Antibody Fv variants against the 16S rRNA methyltransferase RsmD

The target was 16S rRNA (guanine(966)-N(2))-methyltransferase RsmD from Chloroflexota, possibly a single domain of it.

Target sequence: MGTQISGGKDRGRRLYSVSADIRPTSQKLRLAIFSILSFLPDSPRVLDLYAGSGTFGLEALSRGAAHADFVEVNARLCKIIHMNIKLLGYQDRAKVIKTKVERSFDTLLTEYEDNFGGHDGGYDLVFLDPPYKNNPWEEVLGNPVWDVLMKPSGVLIAEHSTEMVLKDYYNKLICRQNRNYGDSSITIFKLSAN

Starting Fv (heavy-chain residues marked H:, light-chain residues L:, target residues unprefixed, each chain numbered sequentially): VH: DVKLQESGGGLVQPGGSLKLSCAASGFTFSKFDMSWVRQTPEKRLEWVAYIDSSGSTTYYPDTVKGRFTISRDNAKNTLYLQMNSLKEDTAMYYCARTLSLKGYGFYFRVWGAGTTVTVSS VL: DIQMTQSPSSLSASLGGKVTITCKASQDINKYLAWYQHKPGKGPRLLIHYASLLKPGIPSRFSGSGSGRDYSFSISNLEPEDIATYYCLQFNSPHTFGGGTKLEIK

Modelled complex:
């Protein structure tokens, strides 16, 4: 049974997925995340960290994202993301980067440089839903790279356990909002002003 | 694949002028900011000029401001440094592909092999 | 106007050993720090940027760390090709190089 696209051009399309424990709150939480997209500029660029089968990034593409990058370490999951990209016809607007998130930042910087020459680019939306076991928040959220990889108006959304307390800031990322959905929560960060 | 090749160095008298060139290949030159950085005889590295990808914005440190002019020809994939009124400017001069931070500084991701300028009487 | 103090200015170590070089900034630079390797007759090579991000193709025996004003660069399992001068660069506020560290192998 695959995850279904909930909105946009591909609404109702079923995606390839692994057999996963999909919790009811993750569907409600996912819809809440995508309501936030209405506040982004038209045709946003999206980064899906810890992408899994890629449902967040693919939903964003269905809803009008200009481009989505997917970072996933698991080879089978990367294959599924590629299959879903092909299923929906997004080969020219999507890229899959098979690596650990912590090792992806130089690849992402290289892609930023190649596309924008180090100017006026970056992501409008970054999403991350890491496995909770390793506590990756300080290393990922505290990385100074976000000052380059995110647009000044960009938003970073972290999905985490409700029992996990994220800091009010990590380097230049400032918490703007926290929303609880049962056992899972999202915390919304923006870059601080200079 | 990315290659930066400096040329035009040499021996020059104090007060003289010299123009350095840097040929770029293996990337889309017109997309990238560029800089000149020098290494003094004391082995210190000093940035000496910056130019943005379009050529419209330039920056210089006070030590060379008014004497040095950075320029670029995007059709020829070439960066230039015009150096006038030379004095304590003996150094190895490097051309560097530059990544700029929004509202902050910049750093150098790719360097050429350099060209030597010697100012002596 | 950020000053960078790099230590030591020179260093001698054995093959297979480990060395550590430090850079101290006059003010907080928020991990906007790069480490370069420079060999005679060649241009400098970027090894590490954002204090700890290793460039692709650079051996994992090179590492960087630090925050605020205090930063370190280390090479483990020293090899003959590591003979070079090493420089830090802060790029938080248009930039300052450290004075360099010449590494020699005994």
């Amino acid at each position: 049974m695959g995850t279904q696209i909930s909105g946009g051009k591909d609404r109702g399309r079923r995606l390839y997925s692994v057999s996963a424990d999909i919790r009811p709150t993750s569907q409600k939480l996912r819809l809440a995340i995508f309501s936030i997209l209405s506040f982004l500029p038209d045709s946003p660029r999206v980064l899906d960290l810890y992408a899994g089968s890629g449902t967040f990034g693919l939903e964003a593409l269905s809803r009008g994202a200009a481009h989505a990058d997917f970072v996933e370490v698991n080879a089978r999951l990367c294959k599924i993301i590629h299959m879903n990209i092909k299923l929906l016809g997004y080969q020219d607007r999507a890229k899959v980067i098979k690596t650990k998130v912590e090792r992806s930042f130089d690849t992402l910087l290289t892609e930023y440089e190649d596309n924008f020459g180090g100017h006026d680019g970056g992501y409008d939306l970054v999403f991350l839903d890491p496995p909770y076991k390793n506590n990756p928040w300080e290393e990922v959220l505290g990385n100074p790279v976000w000052d380059v990889l995110m647009k000044p108006s960009g938003v970073l959304i972290a999905e985490h356990s409700t029992e996990m307390v994220l800091k009010d800031y990590y380097n230049k990322l400032i918490c703007r909002q926290n929303r609880n959905y049962g056992d899972s929560s999202i915390t919304i960060f923006k870059l601080s002003a200079n | 694949d990315v290659k930066l090749q400096e040329s035009g160095g040499g021996l020059v008298q104090p007060g003289g002028s010299l123009k350095l060139s840097c040929a770029a290949s293996g990337f889309t030159f017109s997309k990238f900011d560029m800089s000149w950085v020098r290494q003094t005889p004391e082995k210190r590295l000093e940035w000496v000029a910056y130019i943005d990808s379009s050529g419209s914005t330039t920056y210089y440190p006070d030590t060379v401001k008014g004497r040095f002019t950075i320029s670029r020809d995007n059709a020829k994939n070439t960066l230039y440094l015009q150096m006038n009124s030379l004095k304590e400017d003996t150094a190895m001069y490097y051309c560097a592909r530059t990544l700029s931070l929004k509202g902050y500084g910049f750093y150098f991701r790719v360097w050429g092999a350099g060209t030597t300028v010697t100012v002596s009487s | 106007d950020i000053q960078m103090t790099q230590s030591p200015s020179s260093l001698s170590a054995s093959l297979g050993g480990k060395v550590t070089i430090t850079c101290k900034a006059s003010q907080d630079i928020n991990k906007y720090l790069a480490w370069y390797q420079h060999k005679p007759g060649k241009g400098p090579r970027l090894l590490i940027h954002y204090a700890s991000l290793l460039k692709p193709g650079i051996p994992s025996r090179f590492s960087g760390s630090g925050s605020g004003r205090d930063y370190s660069f280390s090479i483990s399992n020293l090899e003959p090709e590591d003979i070079a001068t090493y420089y830090c660069l802060q790029f938080n506020s248009p930039h300052t190089f450290g004075g360099g560290t010449k590494l020699e192998i005994k």

All structures and outcomes described here were predicted by a model, and none was checked by experiment.

The first variant, L:His49Tyr, scored below the starting design, which remained the working design. This framework histidine had rested against Leu109 on a target helix. With tyrosine, the Fv could not be placed reliably on the target, so no new contacts could be read. The larger ring may have fitted poorly beside the helix.

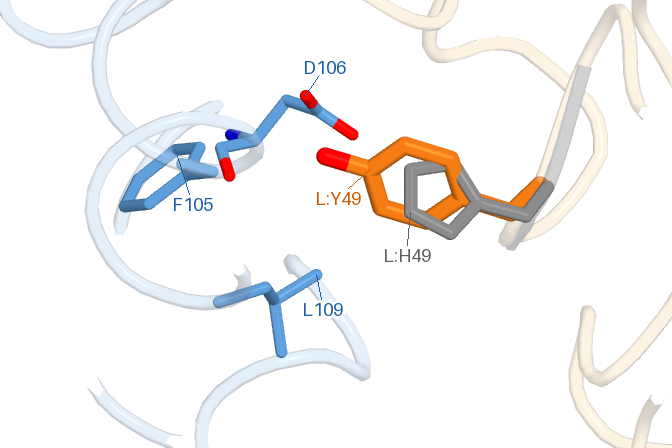
L:His49Tyr near Phe105, Asp106 and Leu109, overlaid on the earlier pose, with the old side chain gray, the new one orange and target residues blue. Throughout, dashed lines are the polar contacts of just the one model drawn; the text counts only contacts that most of the models share.

H:Asp33Leu/H:Arg97Gly/L:Tyr50Leu was predicted to impair binding and was dropped. H:Asp33 in CDR-H1 had hydrogen-bonded to His119, H:Arg97 in CDR-H3 had formed a salt bridge with Glu113, and L:Tyr50 in CDR-L2 had covered a nonpolar patch of Leu109, Pro144 and Val145. Neither leucine nor glycine can supply those polar side-chain interactions, but the pose became uncertain and no single edit could be blamed.

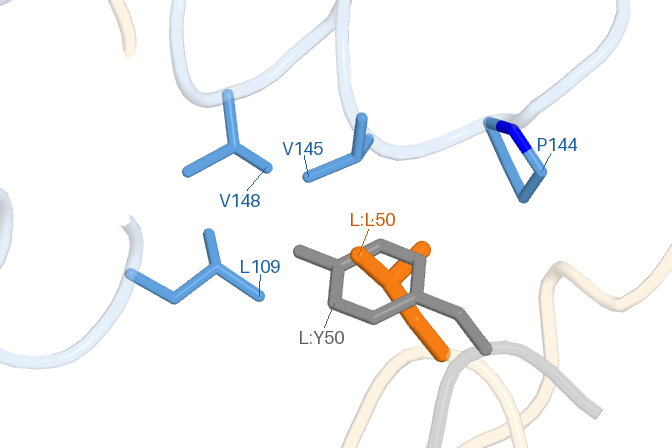
L:Tyr50Leu with target Leu109, Pro144, Val145 and Val148.

H:Ser100Asn/L:Leu53Ile/L:Asn92Asp was also inferior by the score. H:Ser100 had only grazed Gly118 and L:Asn92 had made no lasting contact, whereas L:Leu53 in CDR-L2 had lain against Phe105. Isoleucine keeps the hydrophobicity but branches closer to the backbone, which might have spoiled that fit. With no dependable pose, the other edits remained possible causes.

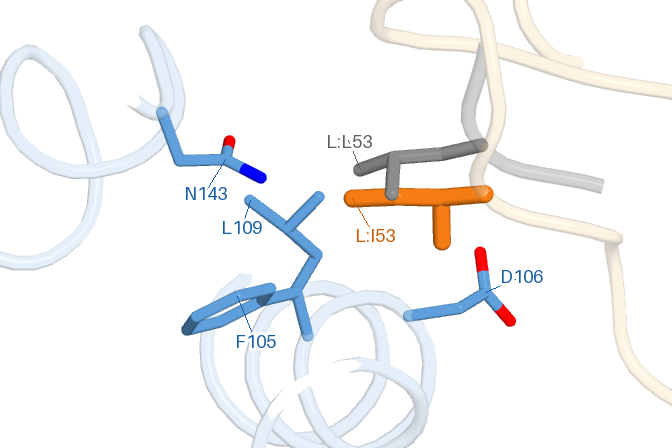
L:Leu53Ile beside target Phe105, Asp106, Leu109 and Asn143.

H:Phe32Asp/H:Ser100Gln/H:Gly103Asp was expected to be a weaker binder than the working design. The CDR-H1 phenylalanine had leaned on Glu113 and Gly117, while the CDR-H3 serine and glycine had merely brushed Gly118 and Asn194. The variant's placement was unresolved. Trading a ring for a carboxylate next to Glu113 plausibly cost packing and added repulsion, although that edit was not tested alone.

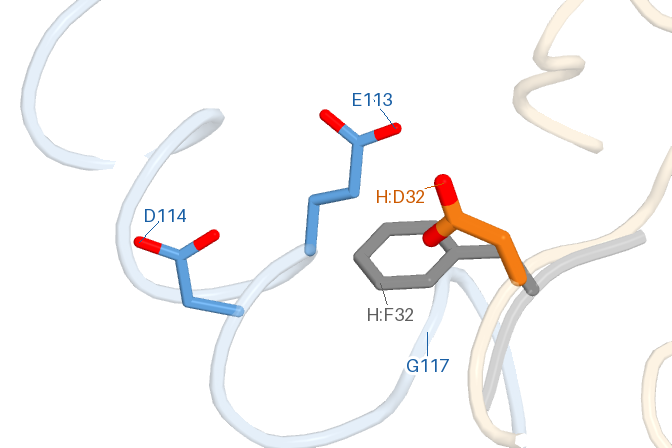
H:Phe32Asp, overlaid on the earlier pose, with target Glu113, Asp114 and Gly117.

H:Phe32Glu/L:Tyr50Leu/L:Leu54Phe was predicted to be damaging. It again put an acid near Glu113 and removed the tyrosine ring from the Leu109 patch, and it enlarged L:Leu54, which had been in marginal contact with Asp106. No trustworthy complex emerged. Either lost aromatic ring could have accounted for the result.

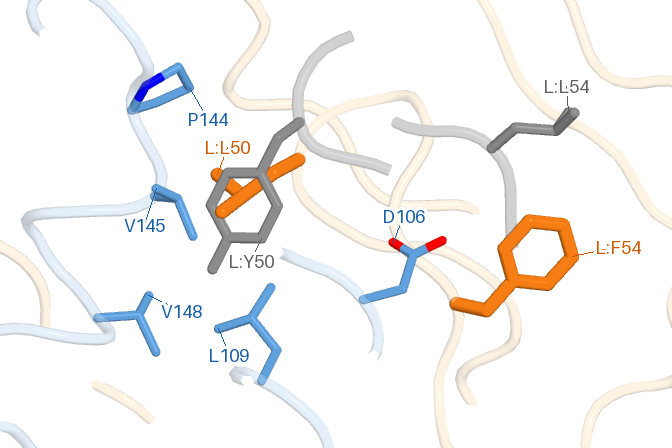
L:Tyr50Leu and L:Leu54Phe with target Asp106, Leu109, Pro144, Val145 and Val148.

L:Tyr50Thr, made alone, scored below the working design and left the docking in doubt. Tyrosine had reached Leu109, Pro144 and Val145 together, and threonine was probably too short to span them. This variant showed that changing L:Tyr50 was by itself enough to weaken the predicted interface.

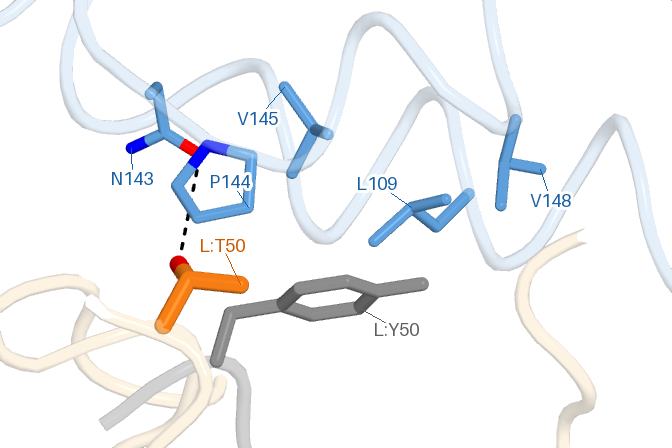
L:Tyr50Thr facing target Leu109, Asn143, Pro144, Val145 and Val148.

L:Tyr32Asn/L:Tyr50Asn/L:Leu53Thr was predicted to impair binding. L:Tyr32 in CDR-L1 had both stacked against Pro144 and hydrogen-bonded to Asp147, and the other two residues had covered the adjoining surface as far as Phe105. The model found no convincing arrangement for the variant. Small polar side chains were likely a poor match for this largely hydrophobic stretch, though their separate effects were unknown.

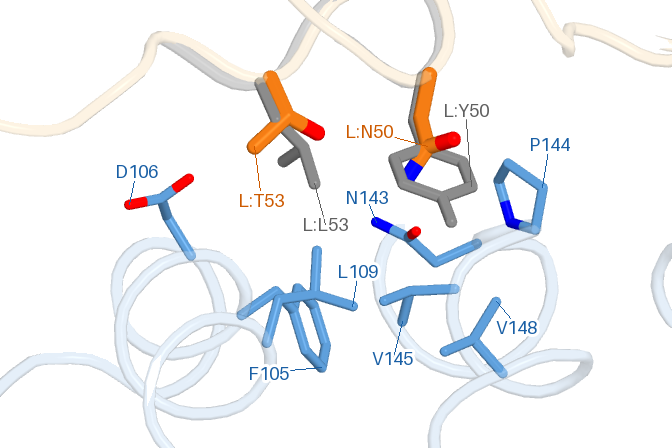
L:Tyr50Asn and L:Leu53Thr, overlaid on the earlier pose, with target residues including Phe105, Leu109, Pro144 and Val145.

The single edit H:Arg97Thr gave a variant expected to bind more weakly. Arginine had paired with Glu113, and threonine has neither the charge nor the reach to do so. Confidence in the whole pose was lost, suggesting that this salt bridge helped to anchor the heavy chain.

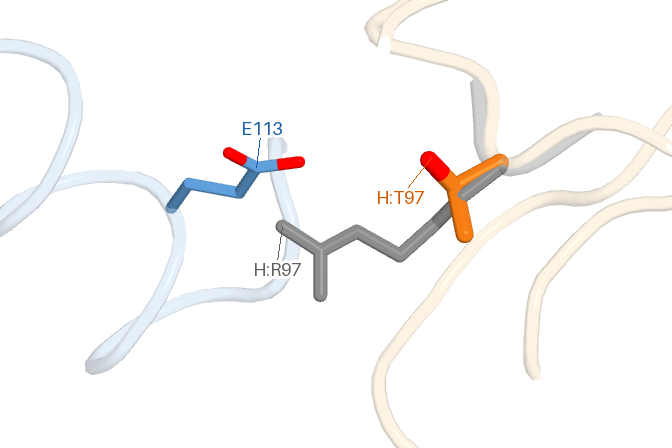
H:Arg97Thr and target Glu113, overlaid on the earlier pose.

H:Asp33Ser/H:Lys102Asn/L:Tyr50His was inferior by the score. The original residues had, respectively, bonded to His119, bonded from CDR-H3 to the backbone of Gly121, and covered the Leu109 patch. Serine and asparagine can still form hydrogen bonds but are shorter and uncharged, and histidine is a smaller, more polar ring than tyrosine. Any of these differences might have mattered, and the pose was too uncertain to say which.

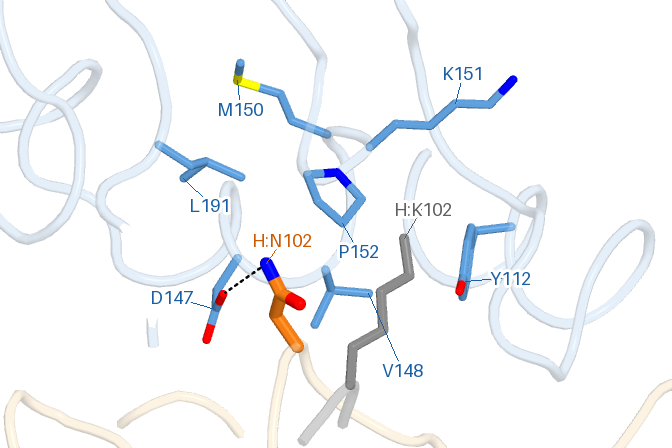
H:Lys102Asn among target residues including Tyr112, Asp147, Val148, Met150 and Pro152.

H:Asp33Gly/H:Arg97Tyr/H:Leu99Ser was predicted to be damaging, so the working design was still the starting Fv. The edits removed the side chains that had engaged His119 and Glu113, and shortened H:Leu99, which had sat against Gly118. No reliable placement was obtained. The outcome was consistent with a need for positive charge at H:97, though it did not isolate that edit.

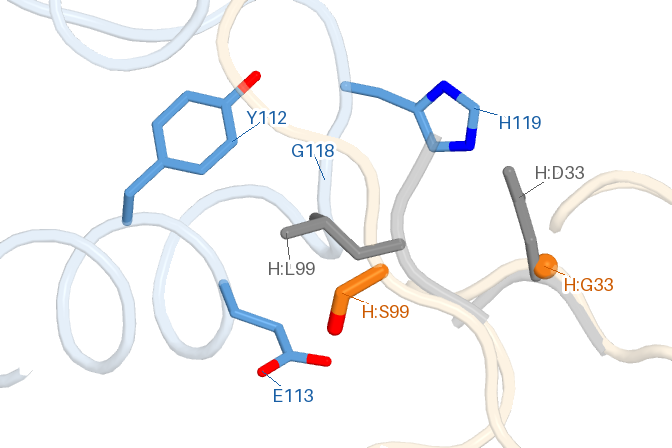
H:Leu99Ser and H:Asp33Gly, overlaid on the earlier pose, with target Tyr112, Glu113, Gly118 and His119.

H:Leu101Arg/H:Lys102Arg/L:His95Ser was predicted to improve binding greatly and became the working design. In CDR-H3, H:Leu101 had hardly reached Val148, whereas the arginine formed a salt bridge with Asp147, despite lying near the like charge of Lys172. H:Arg102 hydrogen-bonded to the backbone of Ser192, where lysine had used that of Gly121. Position L:95 in CDR-L3 had no persistent contact before or after, and the unedited L:Tyr32 gained a hydrogen bond to the Pro144 backbone. The new charge pair and arginine's capacity to donate several hydrogen bonds offered a plausible explanation, but the credit belonged to the three edits together.

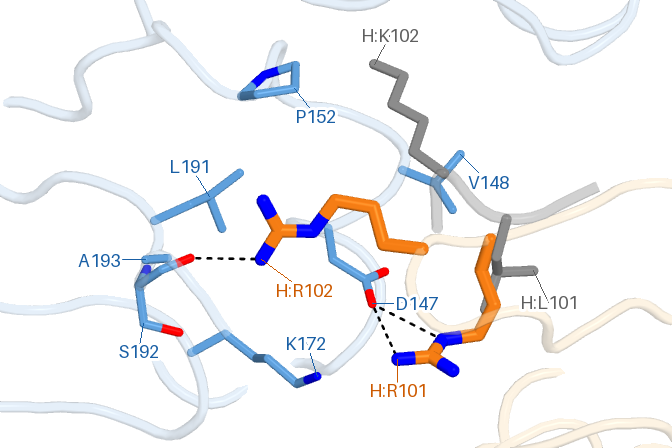
H:Lys102Arg and H:Leu101Arg with target residues including Asp147, Val148, Lys172 and Ser192.

H:Arg101Lys/H:Arg109His/L:Asn30Ile scored far below this new working design and was discarded. H:Arg101 had paired with Asp147, H:Arg109 in CDR-H3 had lain along Glu113 and formed a salt bridge with it, and L:Asn30 in CDR-L1 had hydrogen-bonded to Asn171. Lysine keeps the charge without arginine's broad bonding head, histidine is shorter and mostly neutral, and an isoleucine side chain cannot hydrogen-bond. The pose became unreliable, perhaps because several polar links were disturbed at once.

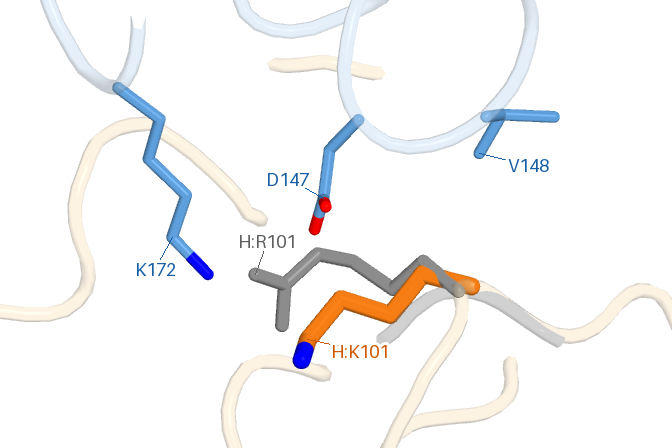
H:Arg101Lys beside target Asp147, Val148 and Lys172.

L:Leu53Val was expected to be a weaker binder and was not kept. Leucine had sat firmly against Phe105, while the shorter valine only skimmed Phe105, Asp106 and Asn143. Elsewhere, H:Arg109 and L:Lys55 gained salt bridges with Asp106, and L:Tyr32 lost its bond to the Pro144 backbone. The added charge pairs apparently did not make up for these losses. Like the isoleucine and threonine tried earlier, valine branches at the beta carbon and may have lacked leucine's reach.

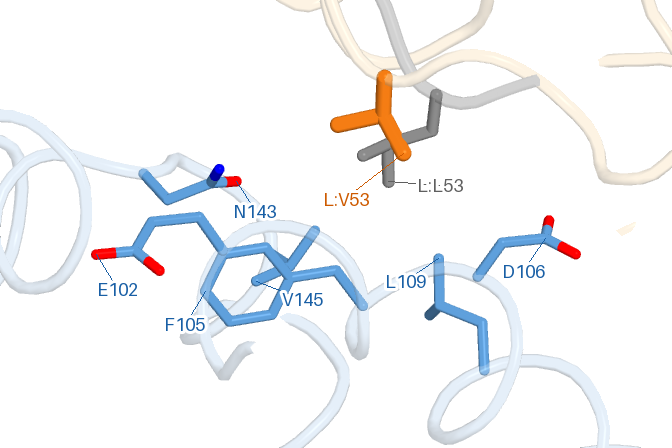
L:Leu53Val with target residues including Phe105, Asp106 and Asn143.

H:Tyr104Lys was predicted to be advantageous and was carried into the working design. This CDR-H3 tyrosine had hydrogen-bonded to Lys172 in the starting complex, but by now it had no stable target contact, and neither did the lysine. H:Arg101 did gain packing against Val148. An indirect effect on the loop was possible, but the contacts at the edited position did not explain the gain.

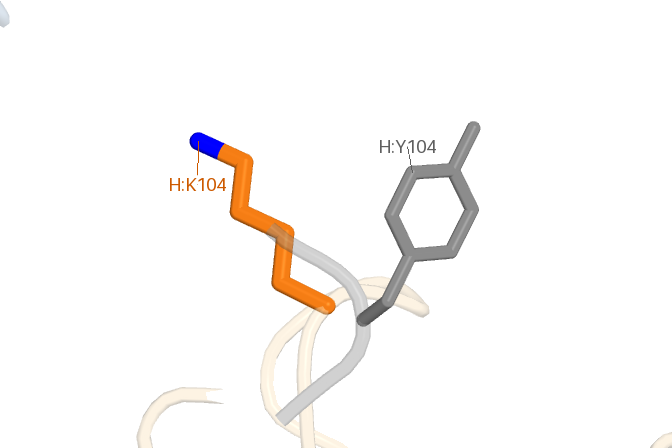
H:Tyr104Lys, with no target residue near enough to be drawn.

L:Pro56Asn scored above the working design and was adopted. The CDR-L2 proline had rested against Asp106, and the asparagine instead made a hydrogen bond to it through the binder's backbone. Proline lacks a backbone NH, so the benefit may have come from freeing that donor more than from the asparagine side chain. H:Asp33 also regained close contact with His119.

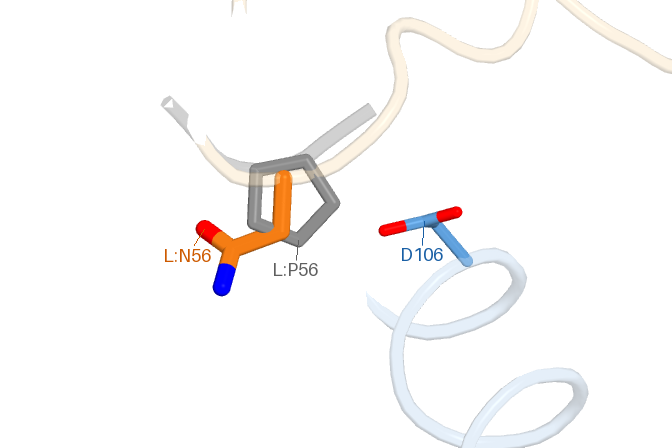
L:Pro56Asn next to target Asp106.

The best design overall carried H:Leu101Arg/H:Lys102Arg/H:Tyr104Lys/L:Pro56Asn/L:His95Ser. It was expected to be a much stronger binder than the starting Fv, and its interface was modelled with confidence. In this complex H:Arg102 hydrogen-bonded to the backbones of Gly121, Asp147, Val148 and Met150 and lay against Pro152. H:Leu99 rested on Tyr112 and Glu113, H:Arg109 also bonded to Thr110, and L:His49 also bonded to Asp106.

Final Fv: VH: DVKLQESGGGLVQPGGSLKLSCAASGFTFSKFDMSWVRQTPEKRLEWVAYIDSSGSTTYYPDTVKGRFTISRDNAKNTLYLQMNSLKEDTAMYYCARTLSRRGKGFYFRVWGAGTTVTVSS VL: DIQMTQSPSSLSASLGGKVTITCKASQDINKYLAWYQHKPGKGPRLLIHYASLLKNGIPSRFSGSGSGRDYSFSISNLEPEDIATYYCLQFNSPSTFGGGTKLEIK

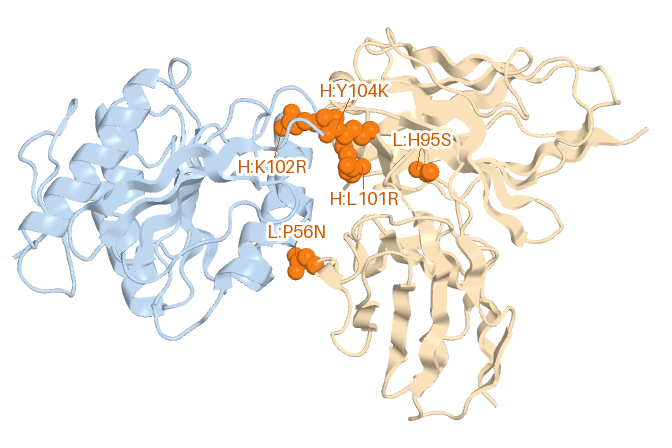
The whole final complex, with the target pale blue, the binder pale orange and the side chains that differ from the start shown as orange spheres.

Taken together, the predictions favored large nonpolar and aromatic light-chain side chains over the target's helical patch of Phe105, Leu109, Pro144 and Val145. Single edits supported keeping L:Tyr50, L:Leu53 and L:His49, and the contacts suggested keeping L:Tyr32 for Pro144 and Asp147. Around that patch, the predictions favored arginines facing the target's acids: H:Arg97 and H:Arg109 at Glu113, and H:Arg101 at Asp147. They also favored H:Arg102 as a long donor to the target backbone, a free backbone NH at L:56 for Asp106 and, for unclear reasons, lysine at H:104. Of the arginines, only H:Arg97 was tested alone, and the case for H:Phe32, H:Asp33 and L:Asn30 likewise rested on contacts and combined edits. The changes to avoid, by these predictions, were smaller side chains at L:50, beta-branched ones at L:53, tyrosine at L:49, loss of the arginines at Glu113 and, more tentatively, an acid at H:32.